Biochemist: An arginine on a loop of the target meets both side chain and backbone of our starting nanobody. The target is a DUF370 domain-containing protein from Chloroflexota.

Its sequence is: MQIVIIGEYEVSYDAAGEPALIIHHVVRGYDAAGFDAATAAELGALLAVRQKRIRELGSYRAVFGAGGDVTLYTATNQRAVYLTSEQAARLATLLTATS

The nanobody starts as: EVQLVESGGGVVQPGGSLRLSCAASGFTFSDYNMSWVRQAPGKGPEWVSWISDDGSQSFYADSVKGRFTISRDNSKNTLYLQMNSLRPEDTALYYCARDDPRNVGGIFDYSSQGTLVTVSS

Computed backbone of the complex, before any changes:
């Protein structure tokens, strides 16, 4: 299990966990998003490509900006997570690293 | 200086249609994803629809899928909502909203009056 701070979030990643990825908003004190291992791996691969696109990932809609930022929306279009390009790259490194 | 001005609301019978417009100014409209949000009397805001900045992808709340169509014309800085098969439960103030991803936890970013849609017989 790895725990890192990326921007406003504490990110917990354990490829064997259920959920495997938890993105926790530090100041607001709630889990903003969670993903199973397969979906977390897909998110990592998409973050590493850094192309403008939109993908459904689990129950979230991920909007990848041309500049490398990403926004995760809930099923009711609430903005759950926003990462700058630099923050998204750190998350990509975490999710694509081999243990 | 960001301005969003909604129009096209009115009173219609159940099963009727309306087309809402949203005129945008004070920002580069084609750089932003956009949403429609509505607020029924005595209720909190409800997201209705979302469209990507280039108009290539759209998403809808389950309550309006198949009846409402979001579109945009970036050459006219205008967002649209075509509402068909209207029901009494669609009665609300409708707002367009610029999608600001940095506003985590929020549904919309606006200061407009909205446009009123009333569906009654």
């Amino acid at each position: 299990m790895q725990i890192v701070i990326i921007g406003e979030y504490e990110v917990s990643y354990d490829a064997a966990g259920e959920p495997a990825l938890i993105i926790h908003h530090v100041v607001r004190g709630y889990d903003a998003a969670g993903f199973d291992a397969a979906t977390a791996a897909e998110l990592g691969a998409l973050l590493a490509v850094r192309q403008k696109r939109i993908r459904e990932l689990g129950s979230y809609r991920a909007v990848f900006g041309a500049g490398g930022d990403v926004t995760l929306y809930t099923a009711t279009n609430q903005r759950a997570v926003y990462l700058t390009s630099e923050q998204a790259a750190r998350l990509a490194t975490l999710l694509t690293a081999t243990s | 200086e960001v301005q969003l001005v909604e129009s096209g609301g009115g009173v219609v019978q159940p099963g009727g249609s309306l087309r809402l417009s949203c005129a945008a100014s004070g920002f580069t409209f084609s750089d932003y994803n956009m949403s429609w949000v509505r607020q029924a009397p005595g209720k909190g805001p409800e997201w209705v629809s979302w469209i990507s900045d280039d108009g290539s992808q759209s998403f809808y709340a389950d309550s309006v899928k198949g009846r409402f169509t979001i579109s945009r014309d970036n050459s006219k800085n205008t967002l649209y909502l075509q509402m068909n098969s209207l029901r009494p439960e669609d009665t609300a103030l409708y707002y367009c909203a610029r999608d600001d991803p940095r506003n985590v936890g929020g549904i919309f970013d606006y200061s407009s009056q909205g446009t009123l849609v009333t569906v009654s017989s």

How do they fit together?

Structural biologist: Every structure and binding outcome here is predicted rather than measured. Numbering runs sequentially along each chain, not by an antibody scheme. Your arginine is Arg79, which forms a salt bridge with binder Asp99. Nearby target strands present Ile54, Val63, Thr71, Tyr73 and Tyr82.

Biochemist: The first replacement in the binder is p.Gln57Tyr. Gln57 rests on target Ile54. What happens?

Structural biologist: It is predicted to be tolerated, without gain, so the starting design remains the current lead. Tyrosine also rests on Ile54, apparently an equivalent contact.

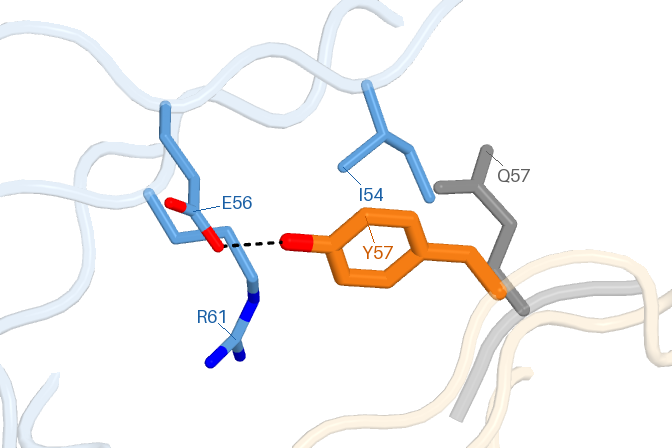
Binder p.Gln57Tyr near target Ile54, Glu56 and Arg61, with the old side chain gray, the new one orange and target residues blue. Only one of the repeated predictions is pictured each time, with dashes for its possible hydrogen bonds; the discussion ignores those that don't recur across predictions.

Biochemist: And p.Asn103Gln? Asn103 has a backbone hydrogen bond to target Arg79.

Structural biologist: That ranks worse and is dropped. No reliable bound arrangement emerges, so I can only suggest that the shorter amide suits this loop's shape.

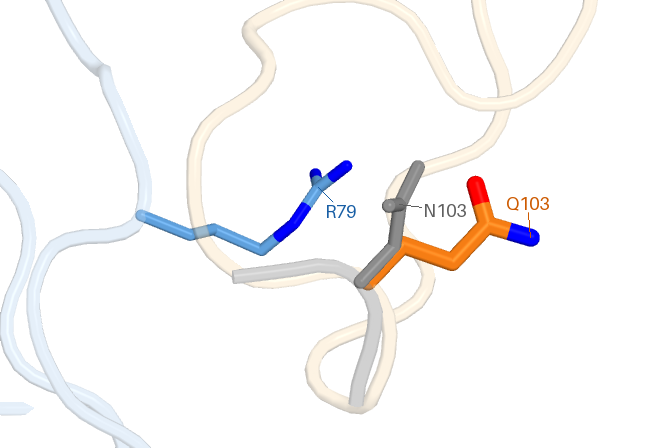
Replacement p.Asn103Gln beside target Arg79.

Biochemist: Binder Ser52 only grazes target Ile54. What does p.Ser52Gln do?

Structural biologist: It is predicted to boost binding and joins the current lead. Glutamine settles against Ile54, although binder Val104 loses contact with target Ala80. A moderately longer, flexible side chain probably closes a gap.

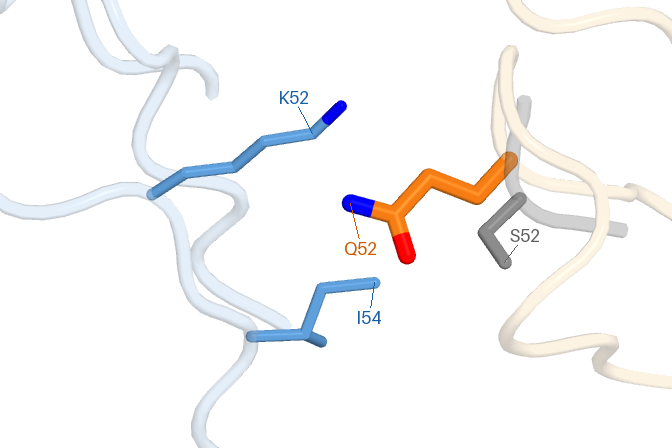
Replacement p.Ser52Gln with target Lys52 and Ile54.

Biochemist: What about p.Pro101Gln, where proline lies against target Tyr82?

Structural biologist: This is a better predicted binder and becomes the current lead. Gln101 keeps the Tyr82 contact and both touches and hydrogen-bonds to target Thr71, while binder Val104 regains target Ala80. The gain plausibly comes from giving the threonine hydroxyl a polar partner.

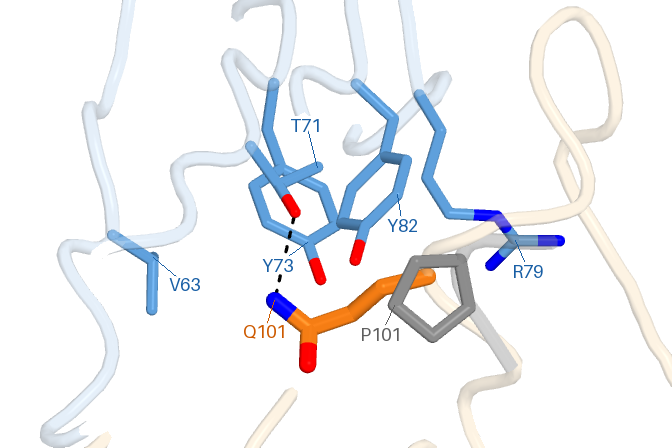
Replacement p.Pro101Gln among target Thr71, Tyr73, Arg79 and Tyr82.

Biochemist: Binder Arg102 also contacts target Tyr82. How does p.Arg102Ala fare?

Structural biologist: It ranks about the same, so arginine stays. Alanine still reaches Tyr82, suggesting that the long, charged side chain adds little.

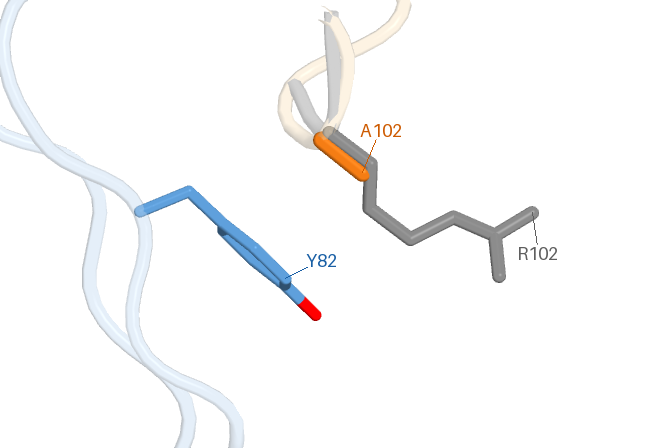
Replacement p.Arg102Ala beside target Tyr82.

Biochemist: The next step is p.Ile107Tyr. The isoleucine just brushes target Gln78 and Arg79.

Structural biologist: It is predicted to diminish binding and is set aside. Tyrosine lies against target Asn77 and Gln78, so the contacts alone don't explain the loss.

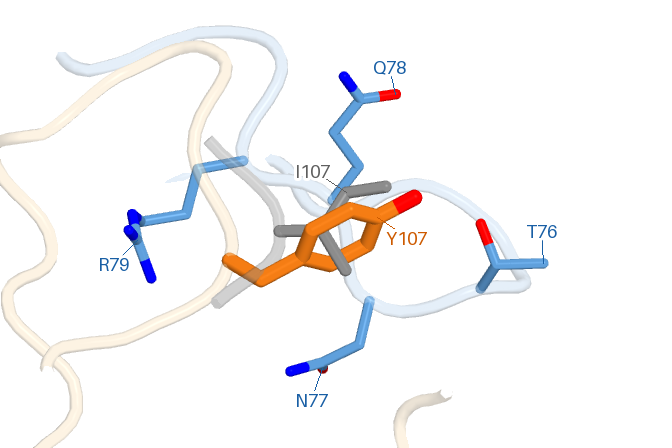
Replacement p.Ile107Tyr near target Thr76, Asn77, Gln78 and Arg79.

Biochemist: Back at the glutamine on target Ile54, what about p.Gln57Met?

Structural biologist: That design is far less likely to bind, by the model, so Gln57 remains. Methionine still contacts Ile54, leaving the cause unclear. Glutamine and tyrosine both have polar tips, which may matter, though tyrosine's result comes from an earlier lead.

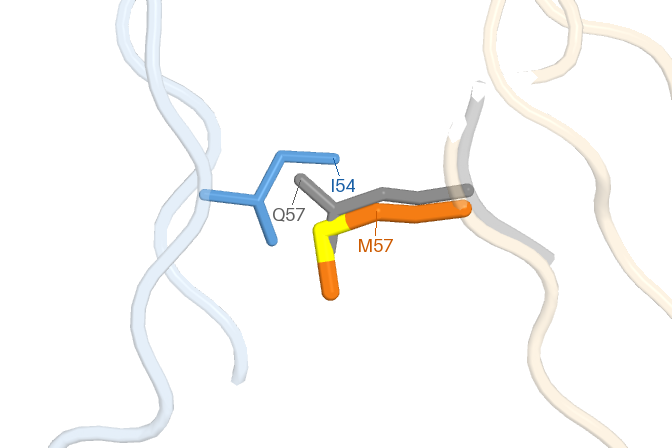
Replacement p.Gln57Met beside target Ile54.

Biochemist: Binder Gln52 leans on that same isoleucine. And with p.Gln52Tyr?

Structural biologist: It ranks worse, and glutamine stays. Tyrosine contacts target Lys52, Ile54 and Val63 and hydrogen-bonds to the backbone of target Phe64. Despite those additions, the rigid ring may be too bulky to sit comfortably.

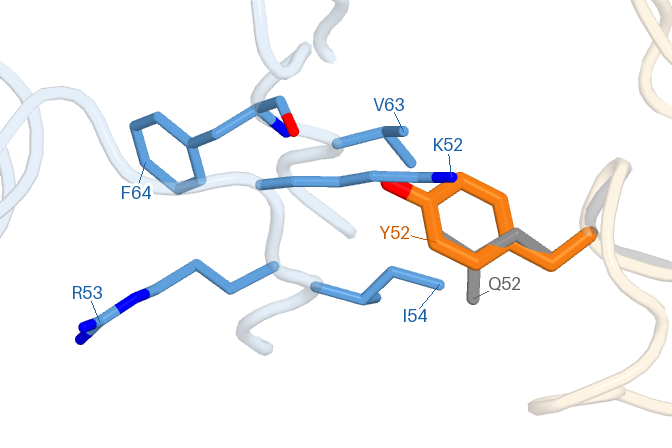
Replacement p.Gln52Tyr among target Lys52, Ile54, Val63 and Phe64.

Biochemist: Binder Gly105 and target Arg79 share a hydrogen bond between their backbones. What follows from p.Gly105Ala?

Structural biologist: It is predicted to be severely damaging, so glycine is retained. The nanobody can't be placed with confidence. Perhaps the close backbone approach leaves no room for a methyl group, or requires a conformation that glycine adopts more easily.

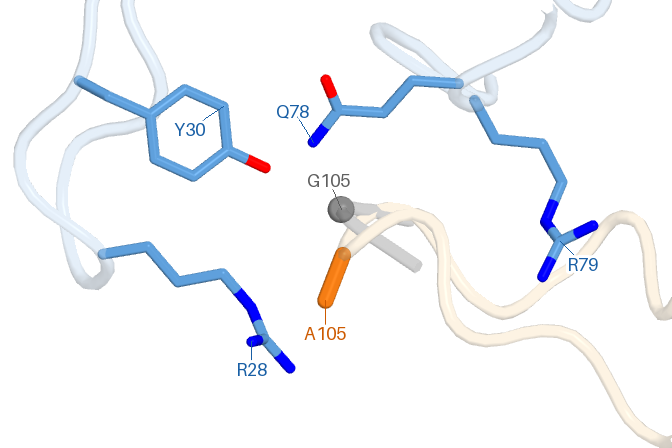
Replacement p.Gly105Ala near target Arg28, Tyr30, Gln78 and Arg79.

Biochemist: How about p.Asn33His? The asparagine makes only glancing contact with target Tyr73.

Structural biologist: It is predicted to be advantageous and is carried forward. Histidine sits against target Val63, its ring probably covering hydrophobic surface that asparagine misses.

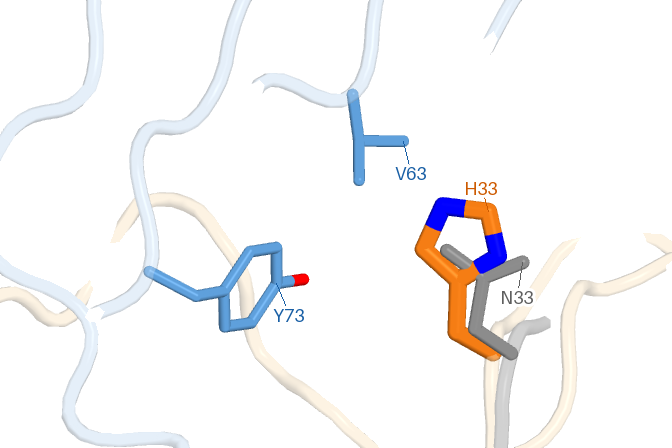
Replacement p.Asn33His with target Val63 and Tyr73.

Biochemist: Now p.Gln101Val. The glutamine hydrogen-bonds to target Thr71 and touches Tyr82.

Structural biologist: This is a poorer predicted binder, so the current lead stands. Valine contacts target Thr71, Arg79 and Tyr82, but the hydrogen bond disappears, and binder His33 loses target Val63. Either loss could contribute.

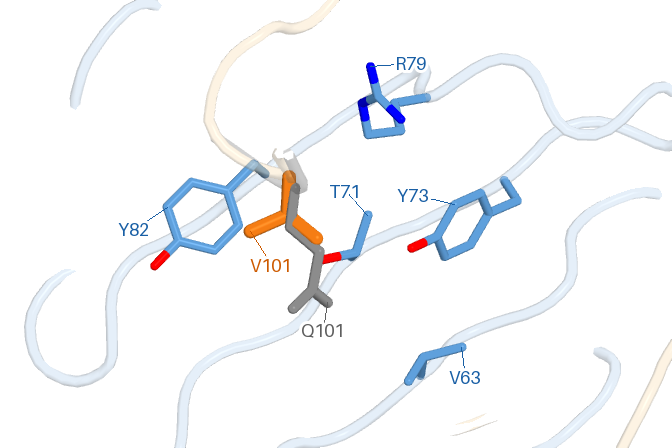
Replacement p.Gln101Val among target Val63, Thr71, Arg79 and Tyr82.

Biochemist: Binder Val104 nestles against target Ala80, Val81 and Tyr82, with a backbone hydrogen bond to target Arg28. What does p.Val104Asp do?

Structural biologist: It ranks far worse and is discarded. There is no trustworthy complex to inspect, but burying a carboxylate against that largely nonpolar patch would probably be costly.

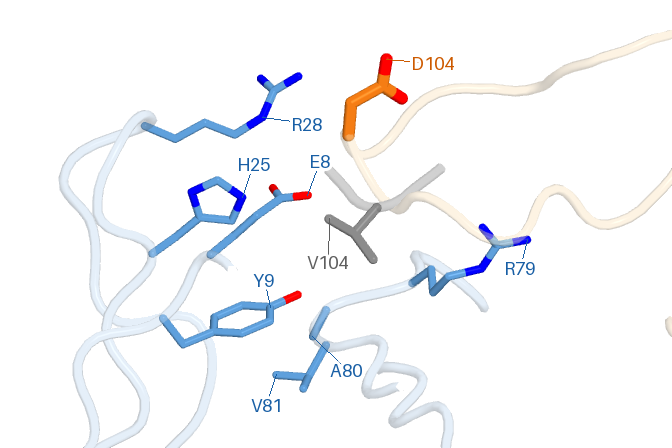
Replacement p.Val104Asp near target Arg28, Arg79, Ala80 and Val81.

Biochemist: And p.His33Asp, at the histidine lying on target Val63?

Structural biologist: That is predicted to diminish binding sharply, so histidine stays. The binding geometry becomes uncertain. A short, charged side chain is presumably a poor partner for valine, worse than neutral asparagine or a ring.

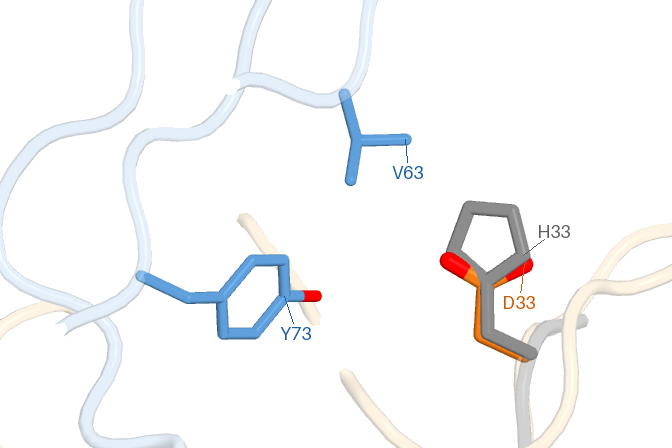
Replacement p.His33Asp with target Val63 and Tyr73.

Biochemist: What of p.Gln101Leu, again at the glutamine meeting target Thr71 and Tyr82?

Structural biologist: It gives a much poorer predicted binder and isn't kept. Leucine retains only the Tyr82 contact. Like valine, it has no side-chain group to hydrogen-bond with Thr71, which supports the idea that this bond matters.

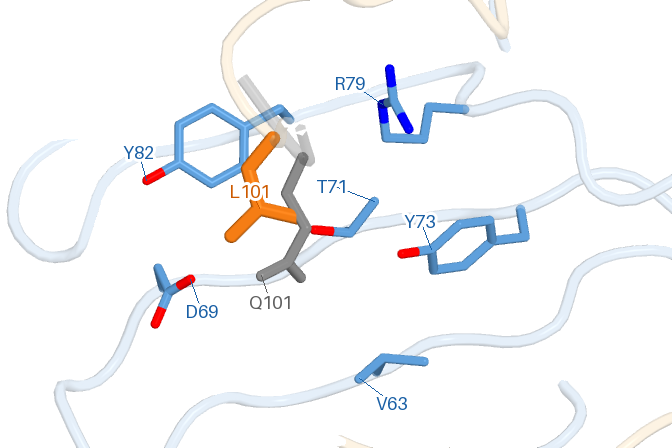
Replacement p.Gln101Leu among target Thr71, Tyr73, Arg79 and Tyr82.

Biochemist: Another step is p.Arg102Ser, at the arginine touching target Tyr82.

Structural biologist: It is predicted to be tolerated, leaving the current lead unchanged. Serine keeps that contact, while binder Asp109 loses a salt bridge to target Arg79. As with alanine, a small residue seems sufficient.

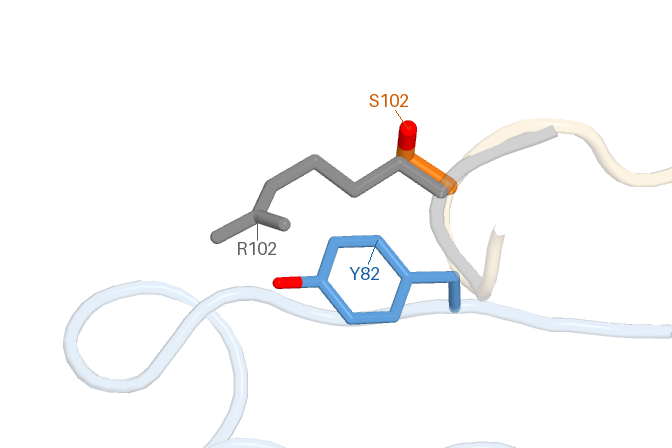
Replacement p.Arg102Ser beside target Tyr82.

Biochemist: Binder Ser35 hydrogen-bonds to target Asn77. How does p.Ser35Thr compare?

Structural biologist: It is about as likely to bind, by the model, and serine stays. Threonine scarcely reaches Asn77, and binder Asp109 again loses its bridge to target Arg79. Neither interaction appears decisive.

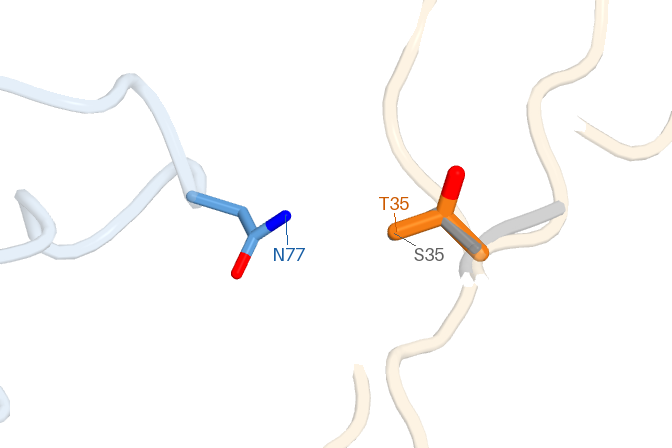
Replacement p.Ser35Thr beside target Asn77.

Biochemist: Which design comes out best overall?

Structural biologist: The one carrying p.Asn33His, p.Ser52Gln and p.Pro101Gln. It ranks far better than the start, with a confidently predicted interface.

Its sequence is: EVQLVESGGGVVQPGGSLRLSCAASGFTFSDYHMSWVRQAPGKGPEWVSWIQDDGSQSFYADSVKGRFTISRDNSKNTLYLQMNSLRPEDTALYYCARDDQRNVGGIFDYSSQGTLVTVSS

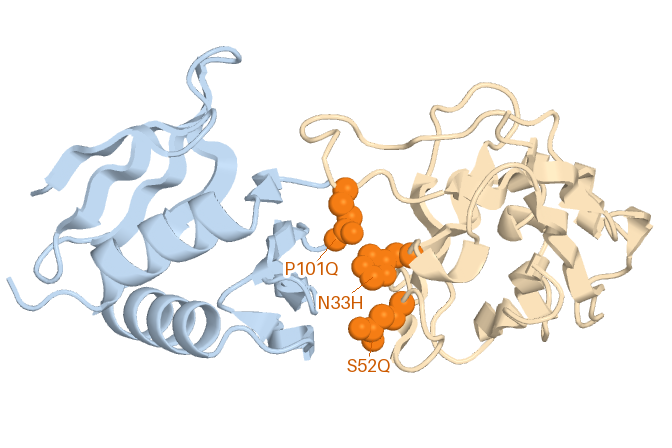
The whole final complex, with the target pale blue, the binder pale orange and side chains that differ from the start as orange spheres.

Biochemist: So what does this target want from a binder?

Structural biologist: The predictions favor a binder loop that holds target Arg79 through the charge of Asp99 and backbone hydrogen bonds from Asp100, Asn103 and Gly105. Within that loop, they favor polar Gln101 for target Thr71 and nonpolar Val104 against target Ala80, Val81 and Tyr82. Across the strands, they favor the binder's His33 ring on target Val63 and flexible Gln52 on target Ile54.

Binder Trp47, Trp50 and Phe59 supply aromatic packing, and Asp53 and Asp54 pair with target Lys52, though no step tests these, Asp99 or Asp100. Binder position 102 accepts small residues, 35 accepts threonine and 57 accepts tyrosine.

The predictions disfavor aspartate at binder positions 33 and 104, aliphatic side chains at 101, methionine at 57, tyrosine at 52 or 107, and even a small enlargement of Asn103 or Gly105. They appear to reward matching size and polarity more than simply adding contacts.